Variants of an antibody Fv against toxin RelE3

Target, toxin RelE3: MITCSYKKTFLKDLVNLPSVYRERIEKLVFEEIPEFDNIFGTLDIKKMRGYRDYYRIRVGKYRIGCKVESENRIIFYRVKSRDDIYKVFP

Starting Fv (heavy-chain residues are marked H: and light-chain residues L:, with each chain numbered sequentially): VH: EVQLVESGGGLVQPGGSLRLSCAASGFTLSRYDMNWVRQAPGKGLEWVSWINKAGNEIYYADSVKGRFTISRDNAKNSLSLQMNSLRDEDTAVYYCARSRRYLYGFNIDVWGQGTTVTVSS VL: DIQMTQSPSSVSASVGDRVTITCRASQGIDKFLAWYQQKPGKAPKFLIYAASLLLSGVPSRFSGSGSGTDFTLTISSLQPEDFATYYCLQVFSIPWTFGGGTKVEIK

All structures and binding effects described here are computed by a structure prediction model, not measured in a laboratory.

1. With the starting Fv as the reference, what does H:Arg100→Asn do? Result: The modelled interface deteriorates sharply. In the reference, this CDR-H3 arginine lies against target Glu31 and forms a salt bridge with it. Asparagine is shorter and neutral, so it could forfeit both the packing and the charge pairing. The variant cannot be placed reliably on the target, which leaves open which loss matters.

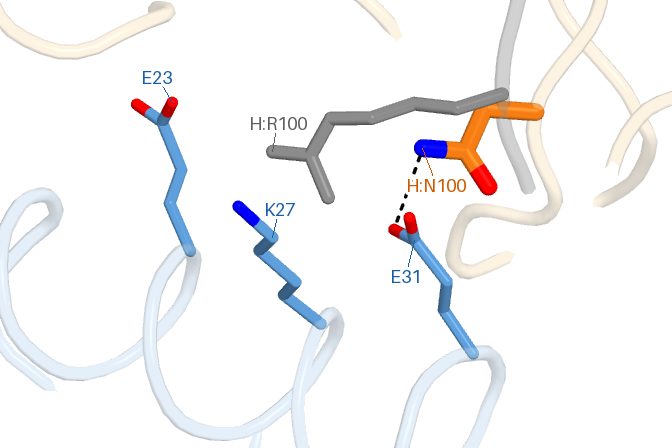
H:Arg100→Asn, with the old side chain in gray, the new one in orange and target Glu23, Lys27 and Glu31 in blue. Only one of the repeated predictions is pictured each time, with dashes for its possible hydrogen bonds; some don't hold up in repeat predictions, and the text doesn't count them.

2. How does L:Leu53→Tyr fare in CDR-L2? Result: There is a large deterioration in the modelled interface. The leucine rests against Arg22 on a target helix, whereas the tyrosine variant has no dependable predicted arrangement. An aromatic ring may be too bulky for this spot, though there are no new contacts to confirm that.

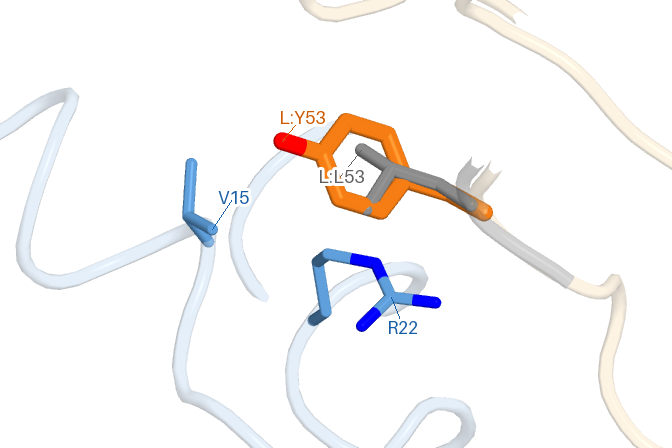
L:Leu53→Tyr beside target Val15 and Arg22.

3. What comes of H:Tyr32→Lys + L:Ile94→Thr? Result: The modelled interface improves, and this variant becomes the reference. In CDR-H1, a tyrosine that leans on target Glu31 gives way to a lysine that forms a salt bridge with it. Position L:94 in CDR-L3 makes no steady target contact before or after. The new charge pair is a plausible explanation, but the changes arrive together and neither can take sole credit.

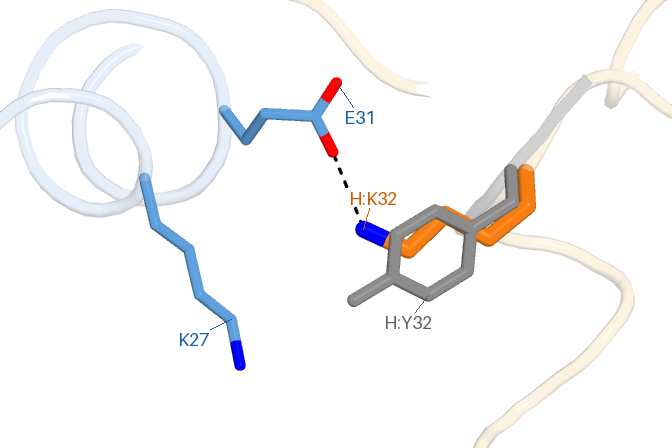
H:Tyr32→Lys with target Lys27 and Glu31.

4. What is the effect of H:Arg100→Glu? Result: The modelled interface deteriorates greatly. In the current reference, the arginine still lies against target Glu31, although it no longer forms the salt bridge. With glutamate, the model settles on no trustworthy placement. Putting one carboxylate next to another probably causes repulsion.

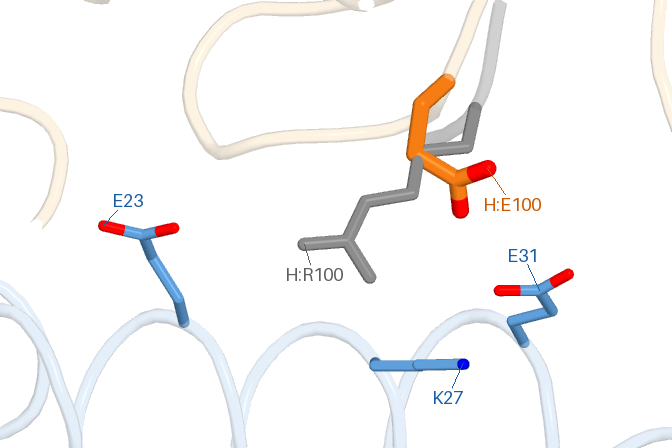
H:Arg100→Glu near target Glu23, Lys27 and Glu31.

5. What happens with the framework change L:Tyr49→Asn? Result: A steep deterioration of the modelled interface follows. The tyrosine hydrogen-bonds to target Arg22 and Glu26 and also presses against Glu26, while asparagine only grazes Glu26. Asparagine can form hydrogen bonds too, but it appears too short to reach these partners, and it has no ring to supply a packing surface.

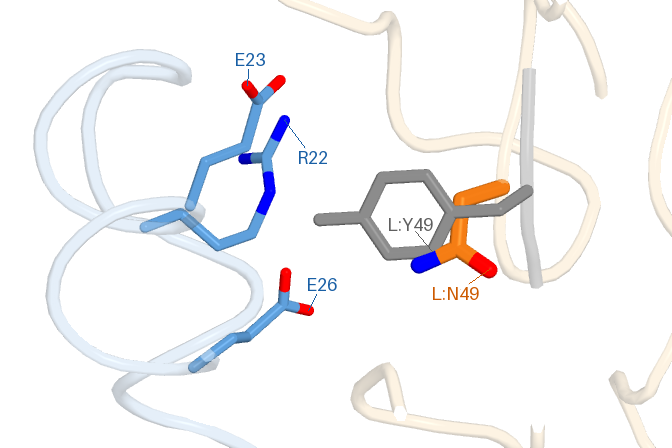
L:Tyr49→Asn with target Arg22, Glu23 and Glu26.

6. How does L:Leu53→Gln compare with the reference? Result: The modelled interface deteriorates by a wide margin. Leucine sits against target Arg22, and the glutamine variant yields no reliable complex to inspect. Arginine has a hydrocarbon stem beneath its charged tip, which a nonpolar leucine may match better than a polar amide does.

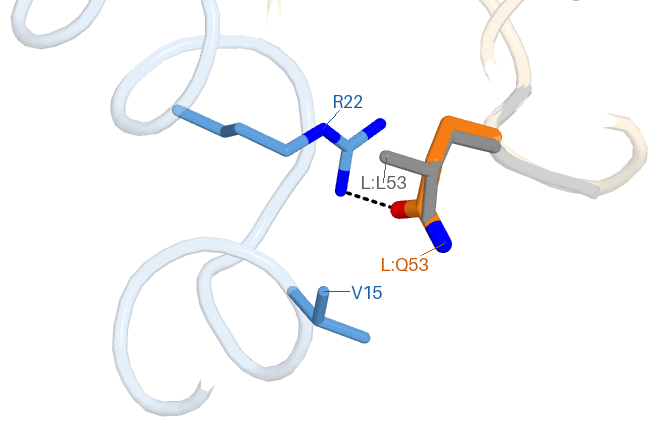
L:Leu53→Gln next to target Val15 and Arg22.

7. What does H:Leu103→Val do in CDR-H3? Result: It improves the modelled interface and is carried into the reference. Valine keeps the contacts with target Leu11, Leu14 and Val15 and the backbone hydrogen bond to target Glu26, but gives up target Phe30. Elsewhere, H:Tyr102 comes to rest on Glu26, and L:Ser56 loses touch with target Ser19. The smaller side chain may let the loop settle more comfortably while still covering the hydrophobic patch.

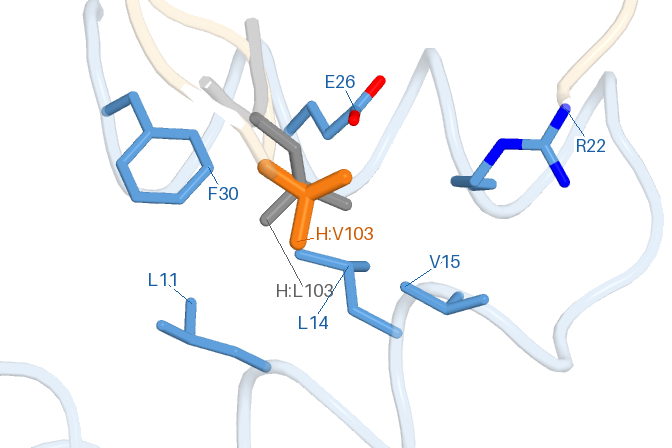
H:Leu103→Val among target Leu11, Leu14, Val15, Arg22, Glu26 and Phe30.

8. In the same loop, what follows from H:Arg101→Val? Result: The modelled interface deteriorates. Both residues lie against target Phe30 and make a backbone hydrogen bond to target Glu31, and the variant even adds a hydrogen bond from H:Arg100 to the backbone of target Glu23. The contacts do not explain the decline. Arginine's length or its positive charge near an acidic surface may contribute.

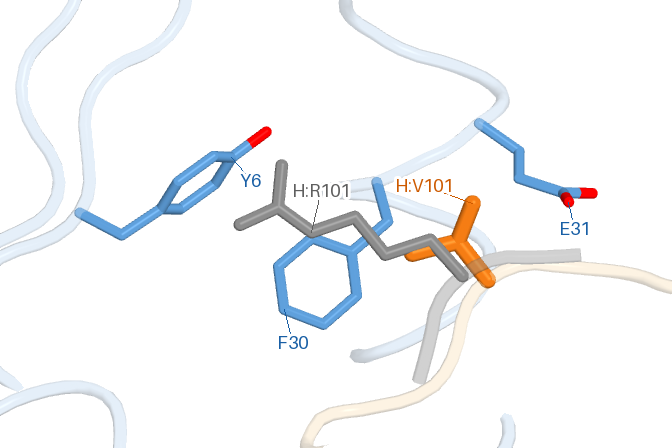
H:Arg101→Val with target Tyr6, Phe30 and Glu31.

9. How does L:Leu53→Gln fare now that the reference carries H:Val103? Result: Again the modelled interface deteriorates severely. Here leucine touches both Val15 and Arg22 of the target. Glutamine stays against Arg22 and gains a hydrogen bond to it, but loses Val15. This suggests that the extra polar bond is a poor trade for leucine's nonpolar fit between the two residues.

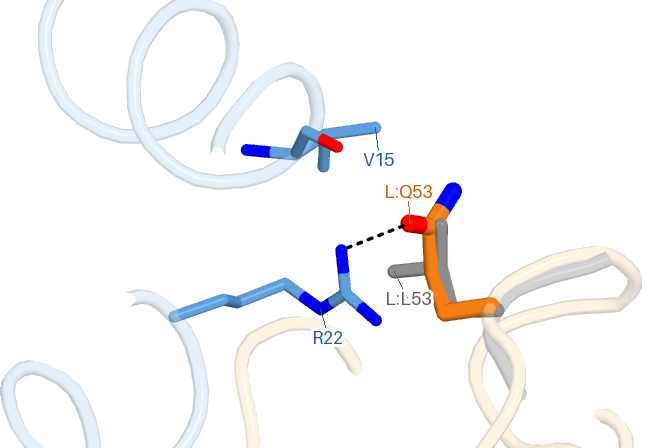
L:Leu53→Gln shown with target Val15 and Arg22.

10. What is the outcome of H:Lys32→Tyr + H:Tyr102→Leu? Result: The modelled interface is essentially unchanged, and the reference stays. Tyrosine at H:32 replaces the salt bridge to target Glu31 with a hydrogen bond and packing, while H:Arg100 takes up a salt bridge to that glutamate. Leucine at H:102 rests on target Glu26 as tyrosine does. The arginine may compensate for the missing lysine, or the two changes may offset each other.

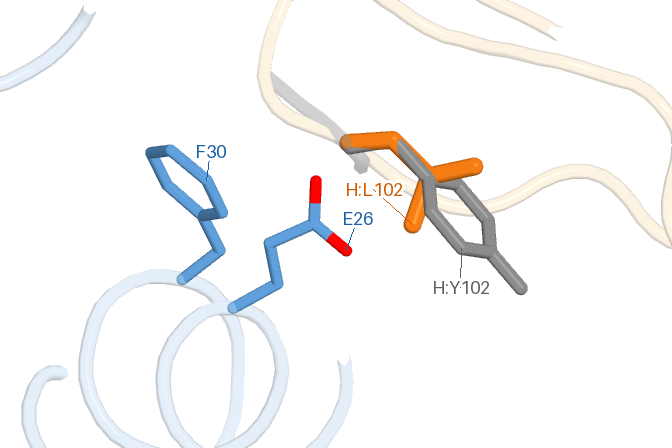
H:Tyr102→Leu beside target Glu26 and Phe30.

11. What does H:Arg31→Gln do in CDR-H1? Result: The modelled interface deteriorates. In the reference, this arginine lies along target Glu35 and forms a salt bridge with it, whereas glutamine holds no lasting contact with the target. A long, positively charged side chain seems to be what engages this acidic residue.

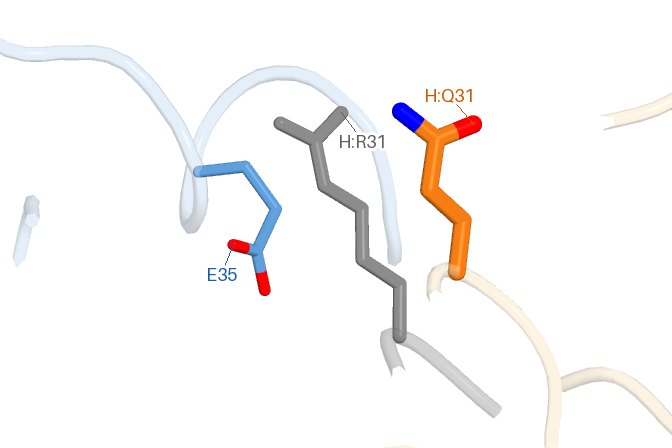
H:Arg31→Gln near target Glu35.

12. How does H:Lys53→Arg + H:Arg100→Glu turn out? Result: The pair brings a deterioration of the modelled interface. In CDR-H2, arginine keeps lysine's salt bridge to target Glu35 and adds one to target Glu31, and L:Ser56 regains target Ser19. At H:100, an arginine that by now only brushes target Glu23, Lys27 and Glu31 becomes a glutamate pressed against the like-charged Glu31. Repulsion there probably outweighs the added salt bridge, although the CDR-H2 change is not tested alone.

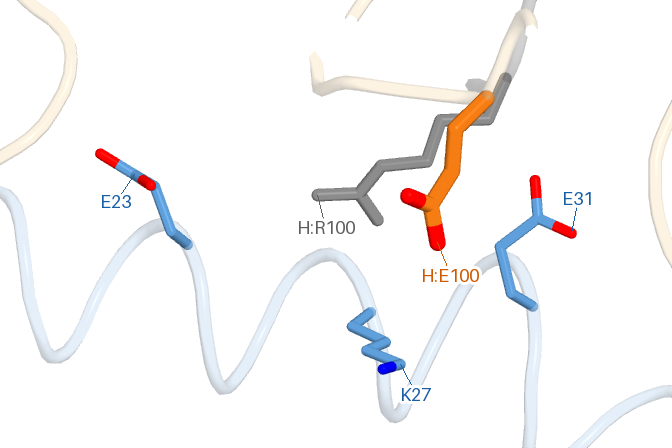
H:Arg100→Glu alongside target Glu23, Lys27 and Glu31.

13. What happens with H:Arg101→Ile? Result: The modelled interface deteriorates relative to the reference. Isoleucine preserves the contact with target Phe30 and the backbone hydrogen bond to target Glu31. It also adds packing against Glu31, and L:Ser56 picks up target Ser19, so lost contacts cannot account for the outcome. As with valine, a branched nonpolar residue seems to lack something arginine offers, perhaps charge or flexibility.

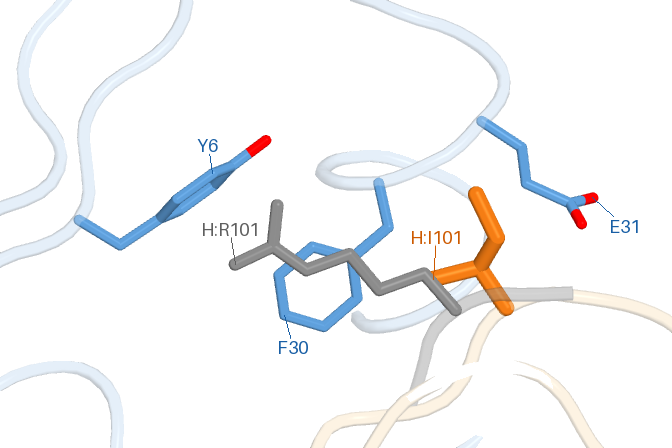
H:Arg101→Ile near target Tyr6, Phe30 and Glu31.

14. What comes of H:Arg31→Glu? Result: The modelled interface deteriorates heavily. The salt bridge and packing with target Glu35 disappear, and glutamate finds no stable partner. The decline is larger than with neutral glutamine, which fits an electrostatic reading: removing the positive charge costs an attraction, and reversing it adds repulsion.

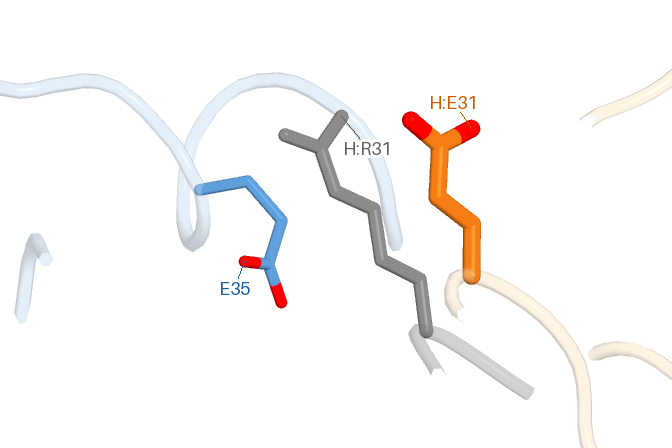
H:Arg31→Glu with target Glu35.

15. How does H:Arg100→Leu fare? Result: The modelled interface improves, making this variant the new reference. Arginine only skims target Glu23, Lys27 and Glu31, while leucine packs against Glu31. With H:Lys32 already pairing with that glutamate's charge, H:100 may be more useful as a nonpolar surface against its hydrocarbon portion. That would also fit the poor showing of the polar asparagine and glutamate here.

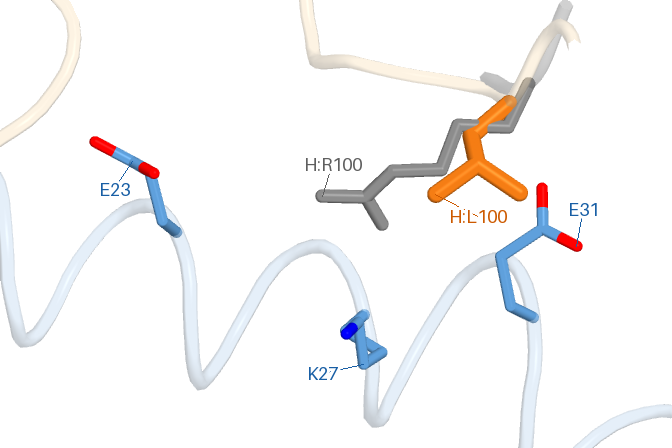
H:Arg100→Leu beside target Glu23, Lys27 and Glu31.

16. What is the effect of H:Tyr102→Asn? Result: The modelled interface undergoes a major deterioration. Asparagine exchanges tyrosine's packing on target Glu26 for a hydrogen bond. Other contacts fall away too: H:Leu100 leaves target Glu31, H:Arg101 leaves target Tyr6, and L:Ser56 leaves target Val20. A sizeable packing side chain here may brace the loop and the wider interface, consistent with leucine being tolerated in variant 10.

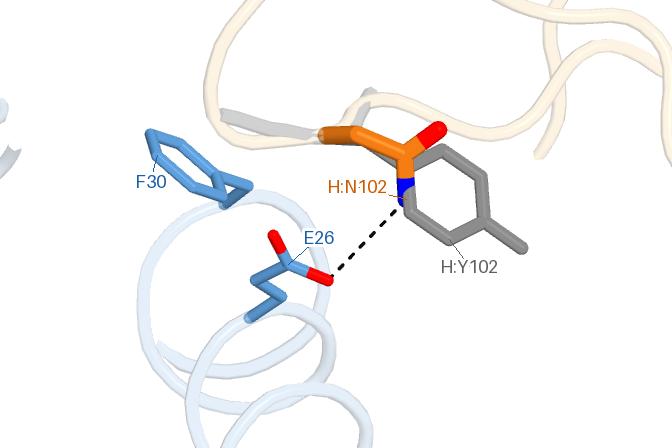
H:Tyr102→Asn with target Glu26 and Phe30.

17. What does H:Tyr104→Trp do further along CDR-H3? Result: The modelled interface deteriorates. Either ring makes only glancing contact with target Val15, so the contacts offer no explanation. The larger tryptophan might disturb the loop's shape or its fit against the rest of the antibody.

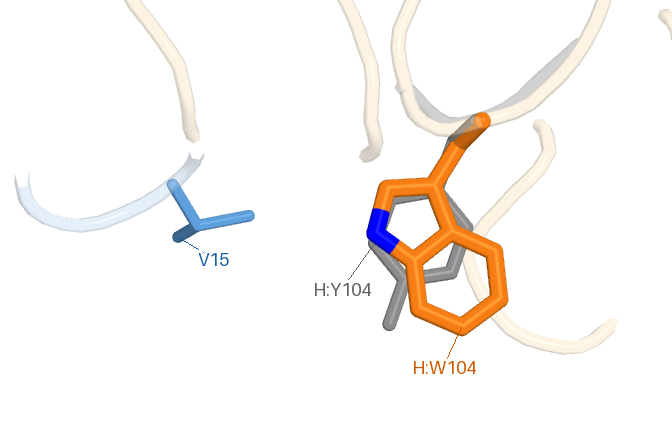
H:Tyr104→Trp next to target Val15.

18. What follows from H:Tyr102→Leu + H:Val103→Tyr? Result: The modelled interface deteriorates drastically. In the reference, H:Tyr102 rests on target Glu26, while H:Val103 covers target Leu11, Leu14 and Val15 and makes a backbone hydrogen bond to Glu26. The variant has no credible placement on the target. Because leucine at H:102 is tolerated in variant 10, crowding by tyrosine at H:103 is the likelier cause, but neither change is isolated.

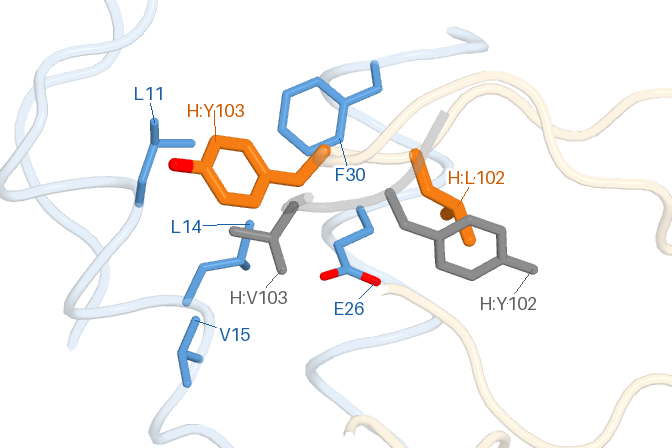
H:Tyr102→Leu + H:Val103→Tyr among target Leu11, Leu14, Val15, Glu26 and Phe30.

The best design overall is variant 15, which carries H:Tyr32→Lys + H:Arg100→Leu + H:Leu103→Val + L:Ile94→Thr. Its modelled interface is greatly improved over the start and is predicted with confidence.

Final Fv: VH: EVQLVESGGGLVQPGGSLRLSCAASGFTLSRKDMNWVRQAPGKGLEWVSWINKAGNEIYYADSVKGRFTISRDNAKNSLSLQMNSLRDEDTAVYYCARSLRYVYGFNIDVWGQGTTVTVSS VL: DIQMTQSPSSVSASVGDRVTITCRASQGIDKFLAWYQQKPGKAPKFLIYAASLLLSGVPSRFSGSGSGTDFTLTISSLQPEDFATYYCLQVFSTPWTFGGGTKVEIK

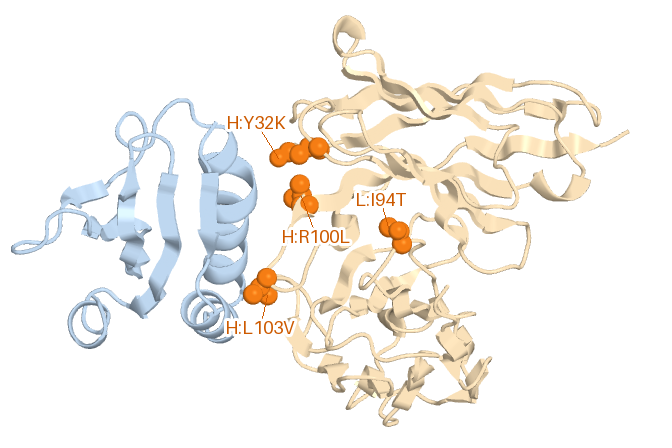
The whole final complex, with the target in pale blue, the binder in pale orange and the side chains that differ from the start as orange spheres.

Against RelE3, the predictions favor a binder that combines positive charge at the acidic helical residues with well-sized nonpolar packing nearby. H:Lys32 pairs with target Glu31 and H:Lys53 with target Glu35. Arginine is also preferred at H:31, although its salt bridge to Glu35, seen in an earlier reference, is not among the final design's steady contacts.

In CDR-H3, they favor leucine at H:100 against target Glu31, arginine at H:101 against target Tyr6 and Phe30, and a substantial packing residue such as tyrosine at H:102 against target Glu26. A compact valine at H:103 suits the patch of target Leu11, Leu14 and Val15. On the light chain, L:Tyr49 reaches target Arg22 and Glu26, and nonpolar L:Leu53 fits against target Val15 and Arg22. Hydrogen bonds from L:Leu54 to target Arg22 and from L:Ser56 to target Glu23 complete the site, though no variant probes those positions.

The predictions disfavor acidic residues facing target Glu31 or Glu35, polar amides in place of packing side chains at L:49, L:53, H:100 or H:102, and valine or isoleucine at H:101. They also weigh against added aromatic bulk at L:53, at H:104 and probably at H:103.